# A nanobody against the cyanophage baseplate Pam3 plug gp18 domain-containing protein

Target, from Bacillota: MFIIPLTTSPNQKFTSTIPVDGKKIKFNFFLRFNTEAKYWVLDIFDSKNDSLIVSVNLVCGSNLLEQYSYLNIGSAYILKVDATLAGDKPNEYNLGTDFLLLWGDTL

Starting nanobody (VHH): EVQLVESGGGLVQAGGSLRLSCVASGIDIEDDRTAWYRQPPGNERDWVATIILDYIKEADSVKGRFTVSRDNAKNTLYLQMNSLEPEDTATYYCWDDVANIWGQGTLVTVSS

Predicted starting complex, target first:
Amino acid sequence: MFIIPLTTSPNQKFTSTIPVDGKKIKFNFFLRFNTEAKYWVLDIFDSKNDSLIVSVNLVCGSNLLEQYSYLNIGSAYILKVDATLAGDKPNEYNLGTDFLLLWGDTL
Amino acid sequence: EVQLVESGGGLVQAGGSLRLSCVASGIDIEDDRTAWYRQPPGNERDWVATIILDYIKEADSVKGRFTVSRDNAKNTLYLQMNSLEPEDTATYYCWDDVANIWGQGTLVTVSS
């Protein structure tokens, strides 16, 4: 598993090369904060900037990529640094510090 | 049998240092979310510090004074506590996410 570094910049675009299933996959990410609904949304693109998954809500619990296993792009989780902290959604101030994005192999 | 065993607690004067150890047996904690919590006398258990892979974070109340680390070869979690204050008096517990298990705790008493 690997930690994907995130900041609280409300409109982030970045590239990450992630080891998945014994190979390296280059992703283009667009991360935005929905100020009306108060949650983070992630869009995932391949190396050619074609969309793979759009509008993934960053919440704790299940594999964020659970419904997309057919894409063979791994699994992803939001984990709280303090597991006893109330709430399962990072806000505009604590993404990347109190809530981490982890990426692993396809399940 | 799966267990976590804390040690290294004791009585120390304010401004002093202690190093706590948490030895895991029956499980491998190498890549787990592992953490230290503490329970002051008569109070609820508070989060102290967490290590996940190579990410470390401490609670604001201990930041700059306490450092969490893990020795994977020894299957051991550590808490280095410096510049201790009377408010740090508590029973300190280690926790492993994957096994969802707590240690028995080790008492730290900081005298003024």
């Amino acid at each position: 598993m690997f930690i994907i570094p995130l900041t609280t910049s409300p409109n982030q675009k970045f590239t990450s090369t992630i080891p998945v299933d014994g190979k390296k996959i280059k992703f283009n990410f667009f991360l935005r904060f929905n100020t009306e609904a108060k949650y983070w949304v992630l869009d995932i693109f391949d190396s050619k900037n074609d969309s793979l998954i759009v509008s993934v809500n960053l919440v704790c619990g299940s594999n964020l990529l659970e419904q997309y296993s057919y894409l063979n792009i791994g699994s992803a989780y939001i984990l709280k640094v303090d597991a006893t902290l109330a709430g399962d959604k990072p806000n505009e101030y604590n993404l990347g510090t109190d809530f981490l994005l982890l990426w692993g192999d396809t399940l | 049998e799966v267990q976590l065993v804390e040690s290294g607690g004791g009585l120390v004067q304010a401004g002093g240092s202690l190093r706590l150890s948490c030895v895991a047996s029956g499980i491998d904690i190498e890549d787990d979310r592992t953490a230290w919590y503490r329970q002051p006398p008569g109070n609820e258990r508070d989060w102290v510090a967490t290590i996940i892979l190579d990410y470390i974070k401490e609670a604001d109340s201990v930041k700059g004074r306490f450092t969490v680390s893990r020795d994977n070869a020894k299957n051991t979690l550590y808490l280095q506590m410096n510049s201790l204050e009377p408010e740090d008096t508590a029973t300190y517990y280690c926790w492993d996410d994957v096994a969802n298990i707590w240690g028995q705790g080790t008492l730290v008493t900081v005298s003024s």

Residues are numbered sequentially along each chain, without an antibody numbering scheme. All structures and outcomes here come from a computational model and remain unverified by experiment.

## The site

The starting binder sits across target residues K80 to T84. Binder R33 (CDR1) and T50 (CDR2) hydrogen-bond to the backbone of target K80 and V81, respectively. Framework Y37 hydrogen-bonds to target D82, framework W47 rests against target V81 and D82, and W95 (CDR3) covers target A83.

Further along CDR2, binder L53 lies on the target's first three residues. Binder Y55 contacts target V81, T97 and L100, while binder K57 forms a salt bridge with target D98. Each mutant is built from and compared with the reference, meaning the best design up to that point.

## CDR2 and the surface around target V81

If T34N in CDR1 and Y55F, I56T and E58Y in CDR2 were made, binding would probably be severely compromised. The model cannot place this mutant with confidence. Of the four original residues, only Y55 has steady target contacts, including a hydrogen bond to the backbone of target T97. Phenylalanine lacks a hydroxyl for such a bond, but no single replacement can be blamed.

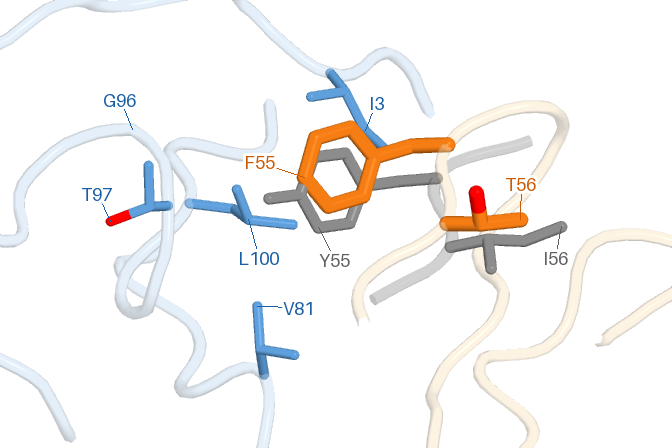
Binder Y55F and I56T near target V81, T97 and L100, with old side chains in gray, new ones in orange and target residues in blue. Each close-up shows one of several predicted models, with close polar atoms joined by dashes; the description keeps to bonds found in a majority of the models.

Predicted binding by the CDR2 mutant I52V, L53P, Y55F trails that of the reference by a wide margin. No reliable pose emerges. Binder I52 only grazes target I3, L100 and L102, and valine is shorter still. Proline removes the leucine that covers the target's N-terminus and restricts the backbone, which may distort the loop.

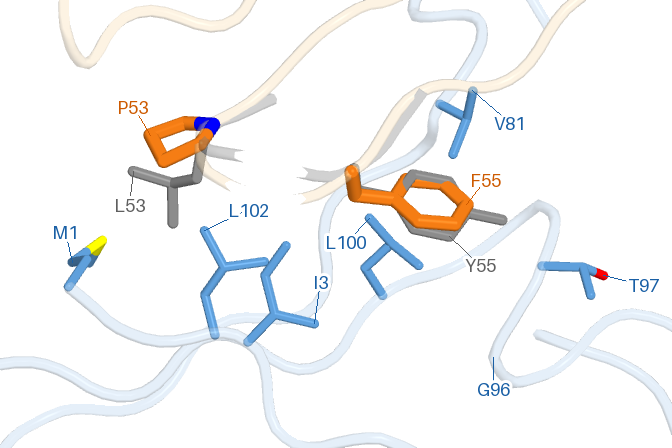
Binder Y55F and L53P, laid onto the earlier pose, near target M1, I3, V81 and L100.

Put simply, T50S, L53Y and Y55F in CDR2 are expected to make the binder stick much less tightly. Its placement is again uncertain. Serine keeps the hydroxyl of T50 but drops a methyl beside target V81, and tyrosine puts a bulky ring by the target's N-terminus. Y55F is common to the mutants so far, though never tested alone.

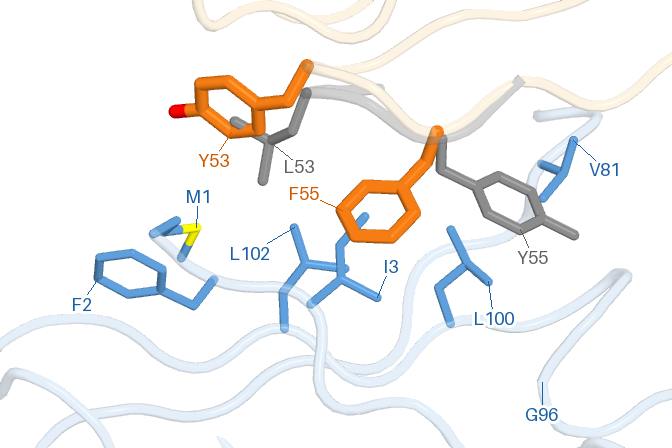
Binder Y55F and L53Y, laid onto the earlier pose, near target M1, F2, I3 and V81.

The binder carrying R33N, T50Y and W95I, one replacement in each CDR, greatly underperforms the reference in predicted binding. The model finds no convincing complex. Asparagine may be too short to reach the backbone of target K80, tyrosine may crowd target V81, and isoleucine offers target A83 less surface than tryptophan does.

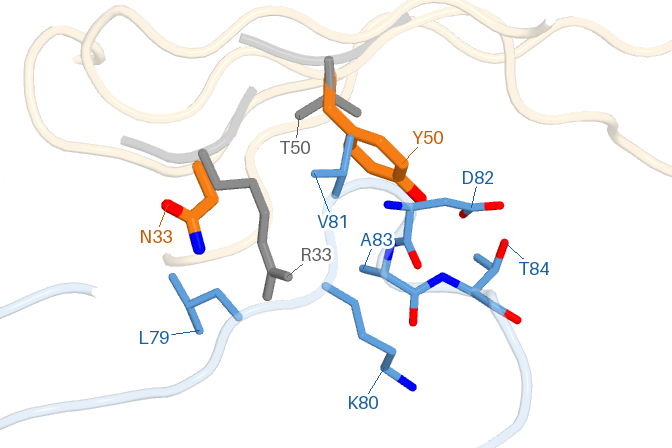
Binder R33N and T50Y, laid onto the earlier pose, near target K80, V81 and D82.

## CDR2 and the target's strands and N-terminus

Following I52F and I56T in CDR2, the binder is expected to bind about as tightly as the reference. F52 settles against target Y77 and L79, a hydrophobic surface suited to its ring, while position 56 stays out of contact. The pose shifts, giving binder W47 and D54 hydrogen bonds to the backbone of target V81 and M1. Binder T50 and Y55 lose their packing against target V81, however, and L53 trades target I3 for Y77. Gains and losses seem to cancel.

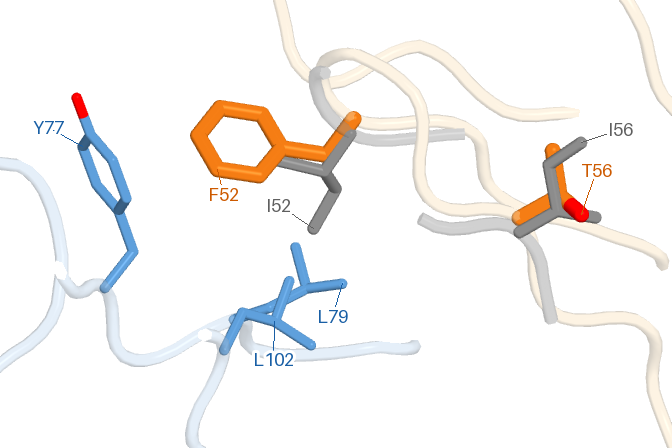
Binder I52F and I56T, with the old binder laid onto the new pose, near target Y77, L79 and L102.

Where I52F, L53K and Y55F are made in CDR2, predicted affinity climbs, and this mutant becomes the reference. The pose shifts so that F52 meets target M1, Y77 and L79, and K53 lies along target M1 and Y77, presumably using its aliphatic stem. F55 leaves target V81 and T97 for the hydrophobic cluster of target I3, L79, L100 and L102.

The hydrogen bonds from binder W47 and D54 appear again, while binder K57 loses its salt bridge. Since the previous I52F mutant brought no gain, the improvement probably depends on the combination.

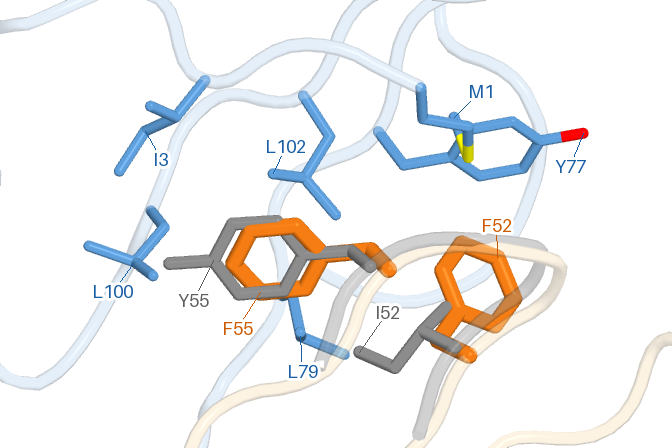
Binder Y55F and I52F, with the old binder laid onto the new pose, near target I3, Y77, L79 and L100.

If K53M, D54L and F55V were made in CDR2, binding would likely suffer badly. M53 keeps target M1 but loses Y77. Leucine has no side-chain group to replace the hydrogen bond from D54 to target M1, and it makes no steady contact. The small V55 touches target M1, I3 and L102 but no longer spans L79 and L100. Binder K57 picks up target V81 and L100, apparently too little to compensate.

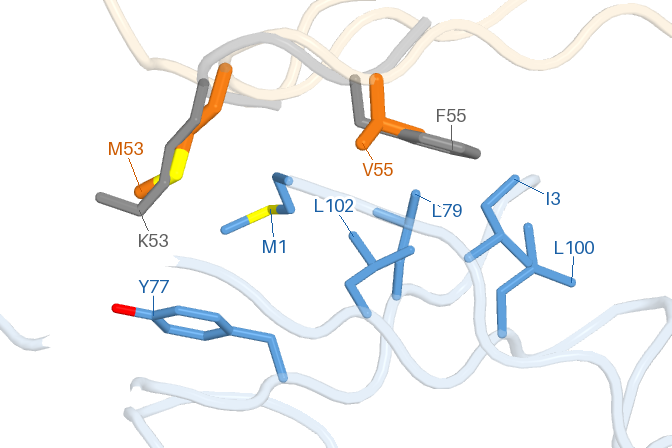
Binder F55V and K53M near target M1, I3, Y77, L79 and L100.

Computed binding by the CDR2 mutant F52W, D54Y falls far short of the reference. W52 keeps target M1 and Y77 but exchanges L79 for L102, and Y54 loses hold of target M1. Binder K53 also comes off the target, and F55 releases target L100. The larger rings may keep the loop from seating closely.

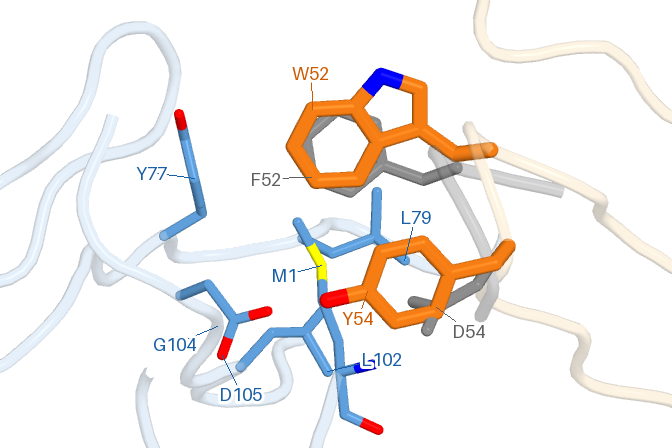
Binder F52W and D54Y near target M1, Y77, L79 and L102.

In short, R33E in CDR1 with F52W and F55L in CDR2 is predicted to loosen the binder's grip greatly. No dependable pose is found. Glutamate cannot donate arginine's hydrogen bond to the backbone of target K80, and both phenylalanines on the hydrophobic patch change shape at once.

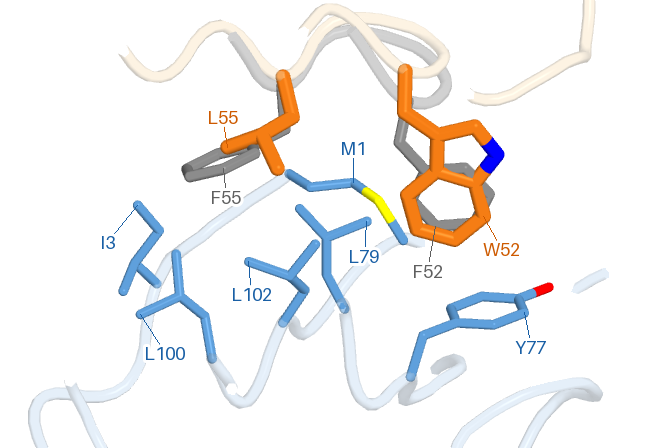
Binder F52W and F55L near target M1, Y77, L79 and L100.

With F55M and K57Y in CDR2, the binder performs far below the reference in modelled binding. Its position on the target is unresolved. Flexible methionine may cover target I3, L79, L100 and L102 less well than a flat ring, or tyrosine may be too bulky where K57 just brushes target V81.

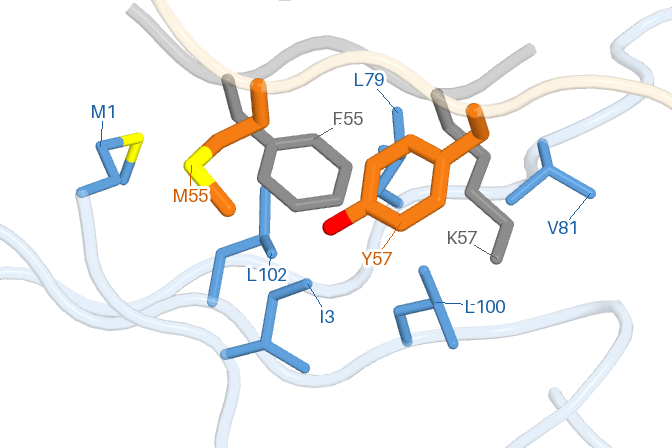
Binder F55M and K57Y near target I3, L79, V81 and L100.

## The CDR loops and the rim of the interface

Following D32N and T34N in CDR1, the binder is predicted to bind more tightly, and the reference now carries both. Neither position has a steady target contact before or after, so the contacts do not explain the gain. An indirect effect on the loop around binder R33 is possible.

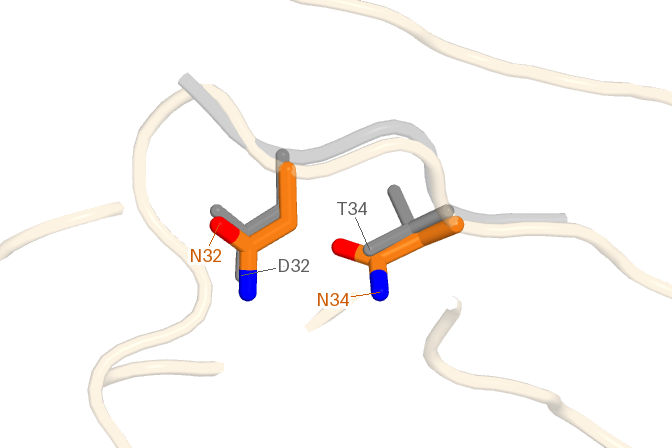
Binder D32N and T34N, with no target residue close enough to be drawn.

Where F52I, K53L and I56T in CDR2 accompany N100D in CDR3, predicted affinity drops steeply. Binder positions 56 and 100 stay clear of the target. The restored I52 loses target M1, Y77 and L79, while L53 returns to the target's first three residues. The pose shifts, bringing binder T50 and F55 against target V81 but breaking the hydrogen bonds from binder W47 and D54. This suggests that F55 needs F52, K53 or both beside it.

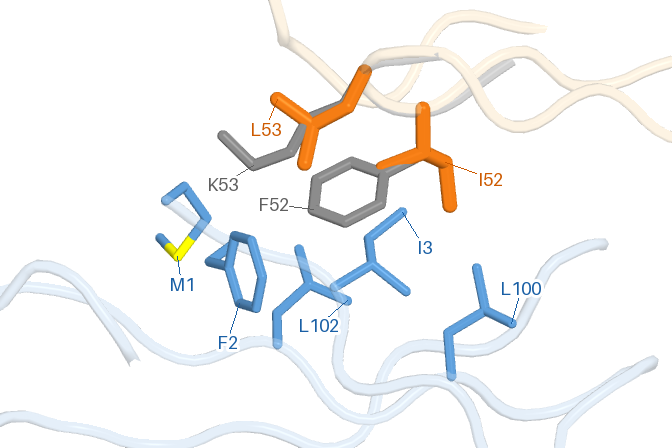
Binder F52I and K53L, with the old binder laid onto the new pose, near target M1, F2, I3 and L102.

If R33K in CDR1 and T50S, F52G and F55V in CDR2 were made, binding would probably be much weaker. The model gives no trustworthy pose. Lysine and serine are conservative substitutes for the residues bonding to target K80 and V81. Glycine and valine remove both rings around target L79, which seems the likelier cause.

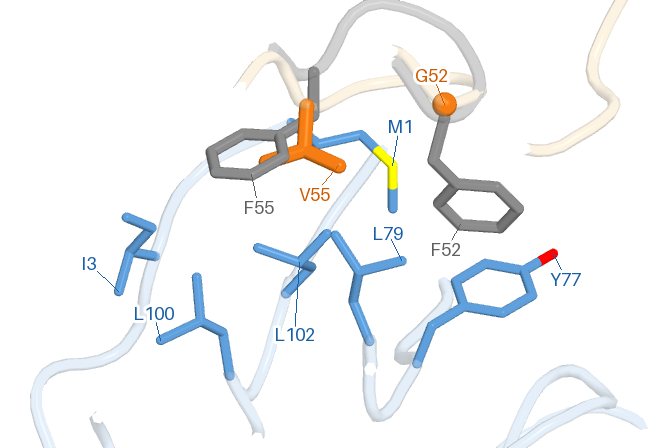
Binder F55V and F52G, laid onto the earlier pose, near target M1, Y77, L79 and L100.

Predicted binding by the mutant with E58S in CDR2 and A99K in CDR3 resembles that of the reference, which stays unchanged. Neither position engages the target steadily in either form, consistent with tolerance of the altered charges. Binder K57 gains a contact with target L100, to no evident benefit.

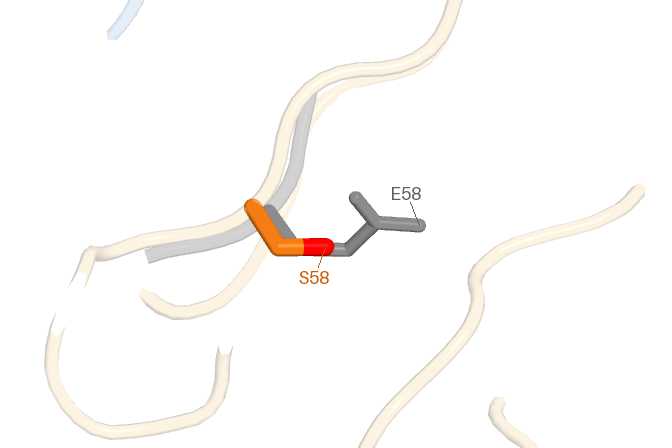
Binder E58S, with no target residue close enough to be drawn.

Put simply, K57T in CDR2 and N100D in CDR3 should leave the binder sticking about as before, according to the model. The compact, branched T57 rests on target V81, which lysine hardly reaches, and binder position 100 remains out of contact. The added packing does not displace the reference.

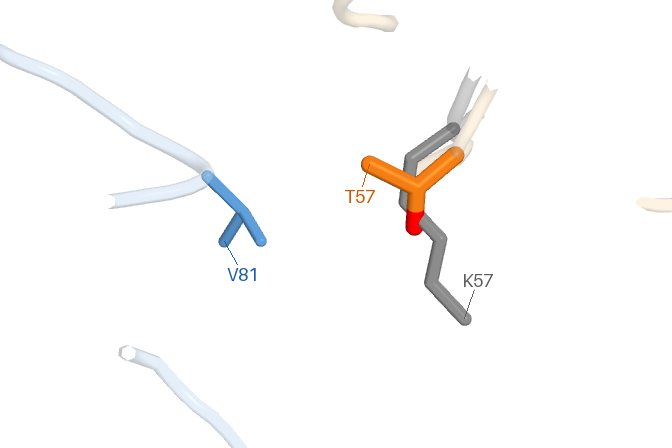
Binder K57T beside target V81.

The mutant carrying R33H in CDR1 with F52L and K57G in CDR2 is far inferior to the reference in predicted binding. It cannot be placed confidently. Histidine lacks arginine's reach toward target L79 and K80, leucine offers target Y77 no ring, and glycine may make CDR2 floppier. These effects cannot be separated.

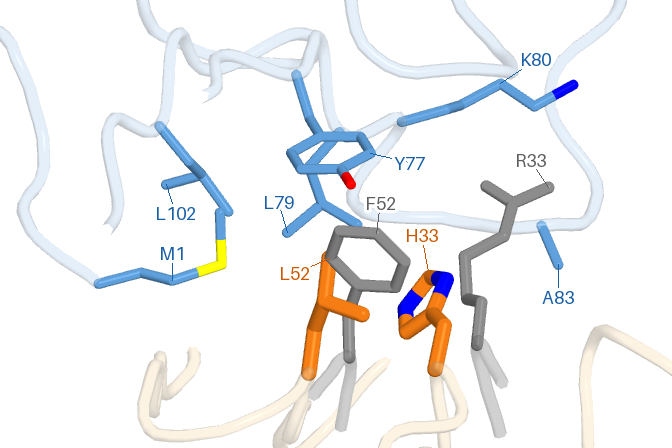
Binder F52L and R33H near target M1, Y77, L79 and K80.

Following F55Y, I56T, K57T and E58S in CDR2, the binder is expected to bind more tightly, and all four carry forward. Y55 keeps target L79, L100 and L102 and regains I3, which F55 no longer holds steadily in the reference. Its original hydrogen bond to target T97 does not return. T57 lies against target V81, while T56 and S58 make no steady contact. The other three replacements each appeared in neutral mutants, which points toward Y55 or the combination without isolating either.

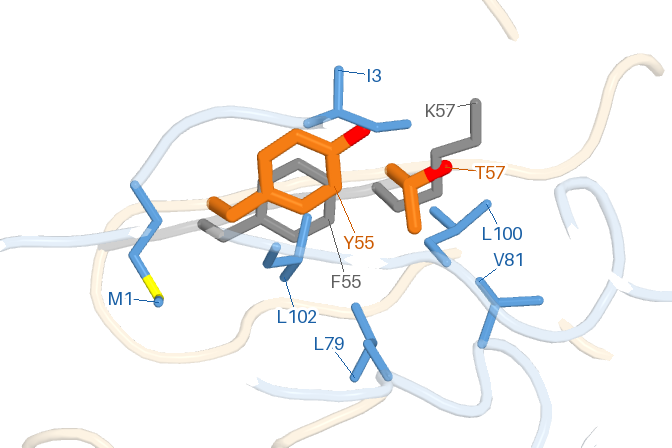
Binder F55Y and K57T near target I3, L79, V81, L100 and L102.

## The complex as a whole

This last mutant is the best design overall, with a confidently modelled interface and far better predicted binding than the start. It carries D32N, T34N, I52F, L53K, I56T, K57T and E58S, with position 55 back to tyrosine.

Final nanobody: EVQLVESGGGLVQAGGSLRLSCVASGIDIEDNRNAWYRQPPGNERDWVATIFKDYTTSADSVKGRFTVSRDNAKNTLYLQMNSLEPEDTATYYCWDDVANIWGQGTLVTVSS

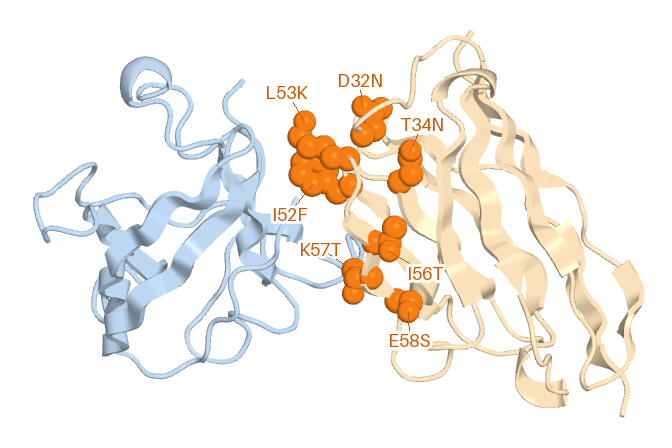
The final complex, with the target pale blue, the binder pale orange and side chains that differ from the start as orange spheres.

## What the target wants from a binder

The predictions favor two aromatic rings on the target's hydrophobic strands: phenylalanine at binder position 52 against target Y77 and L79, and tyrosine or phenylalanine at 55 over target I3, L79, L100 and L102. Beside them, binder K53 supplies a long side chain along target M1 and Y77, and D54 a short polar one at the backbone of target M1.

Along target K80 to T84, the favored designs keep hydrogen bonds from binder R33, Y37, W47 and T50, with binder W95 and W102 covering target A83 and T84. Threonine at binder position 57 suits target V81, and the starting salt bridge appears dispensable. Asparagines at binder positions 32 and 34 help as a pair, without direct contact.

The predictions disfavor mutants that replace binder R33 or T50, exchange F52 for tryptophan or a smaller residue, put a bulky hydrophobic residue at 54, or lose the ring at 55. Each of these came with other replacements, so they are cautions about combinations more than rules for single positions.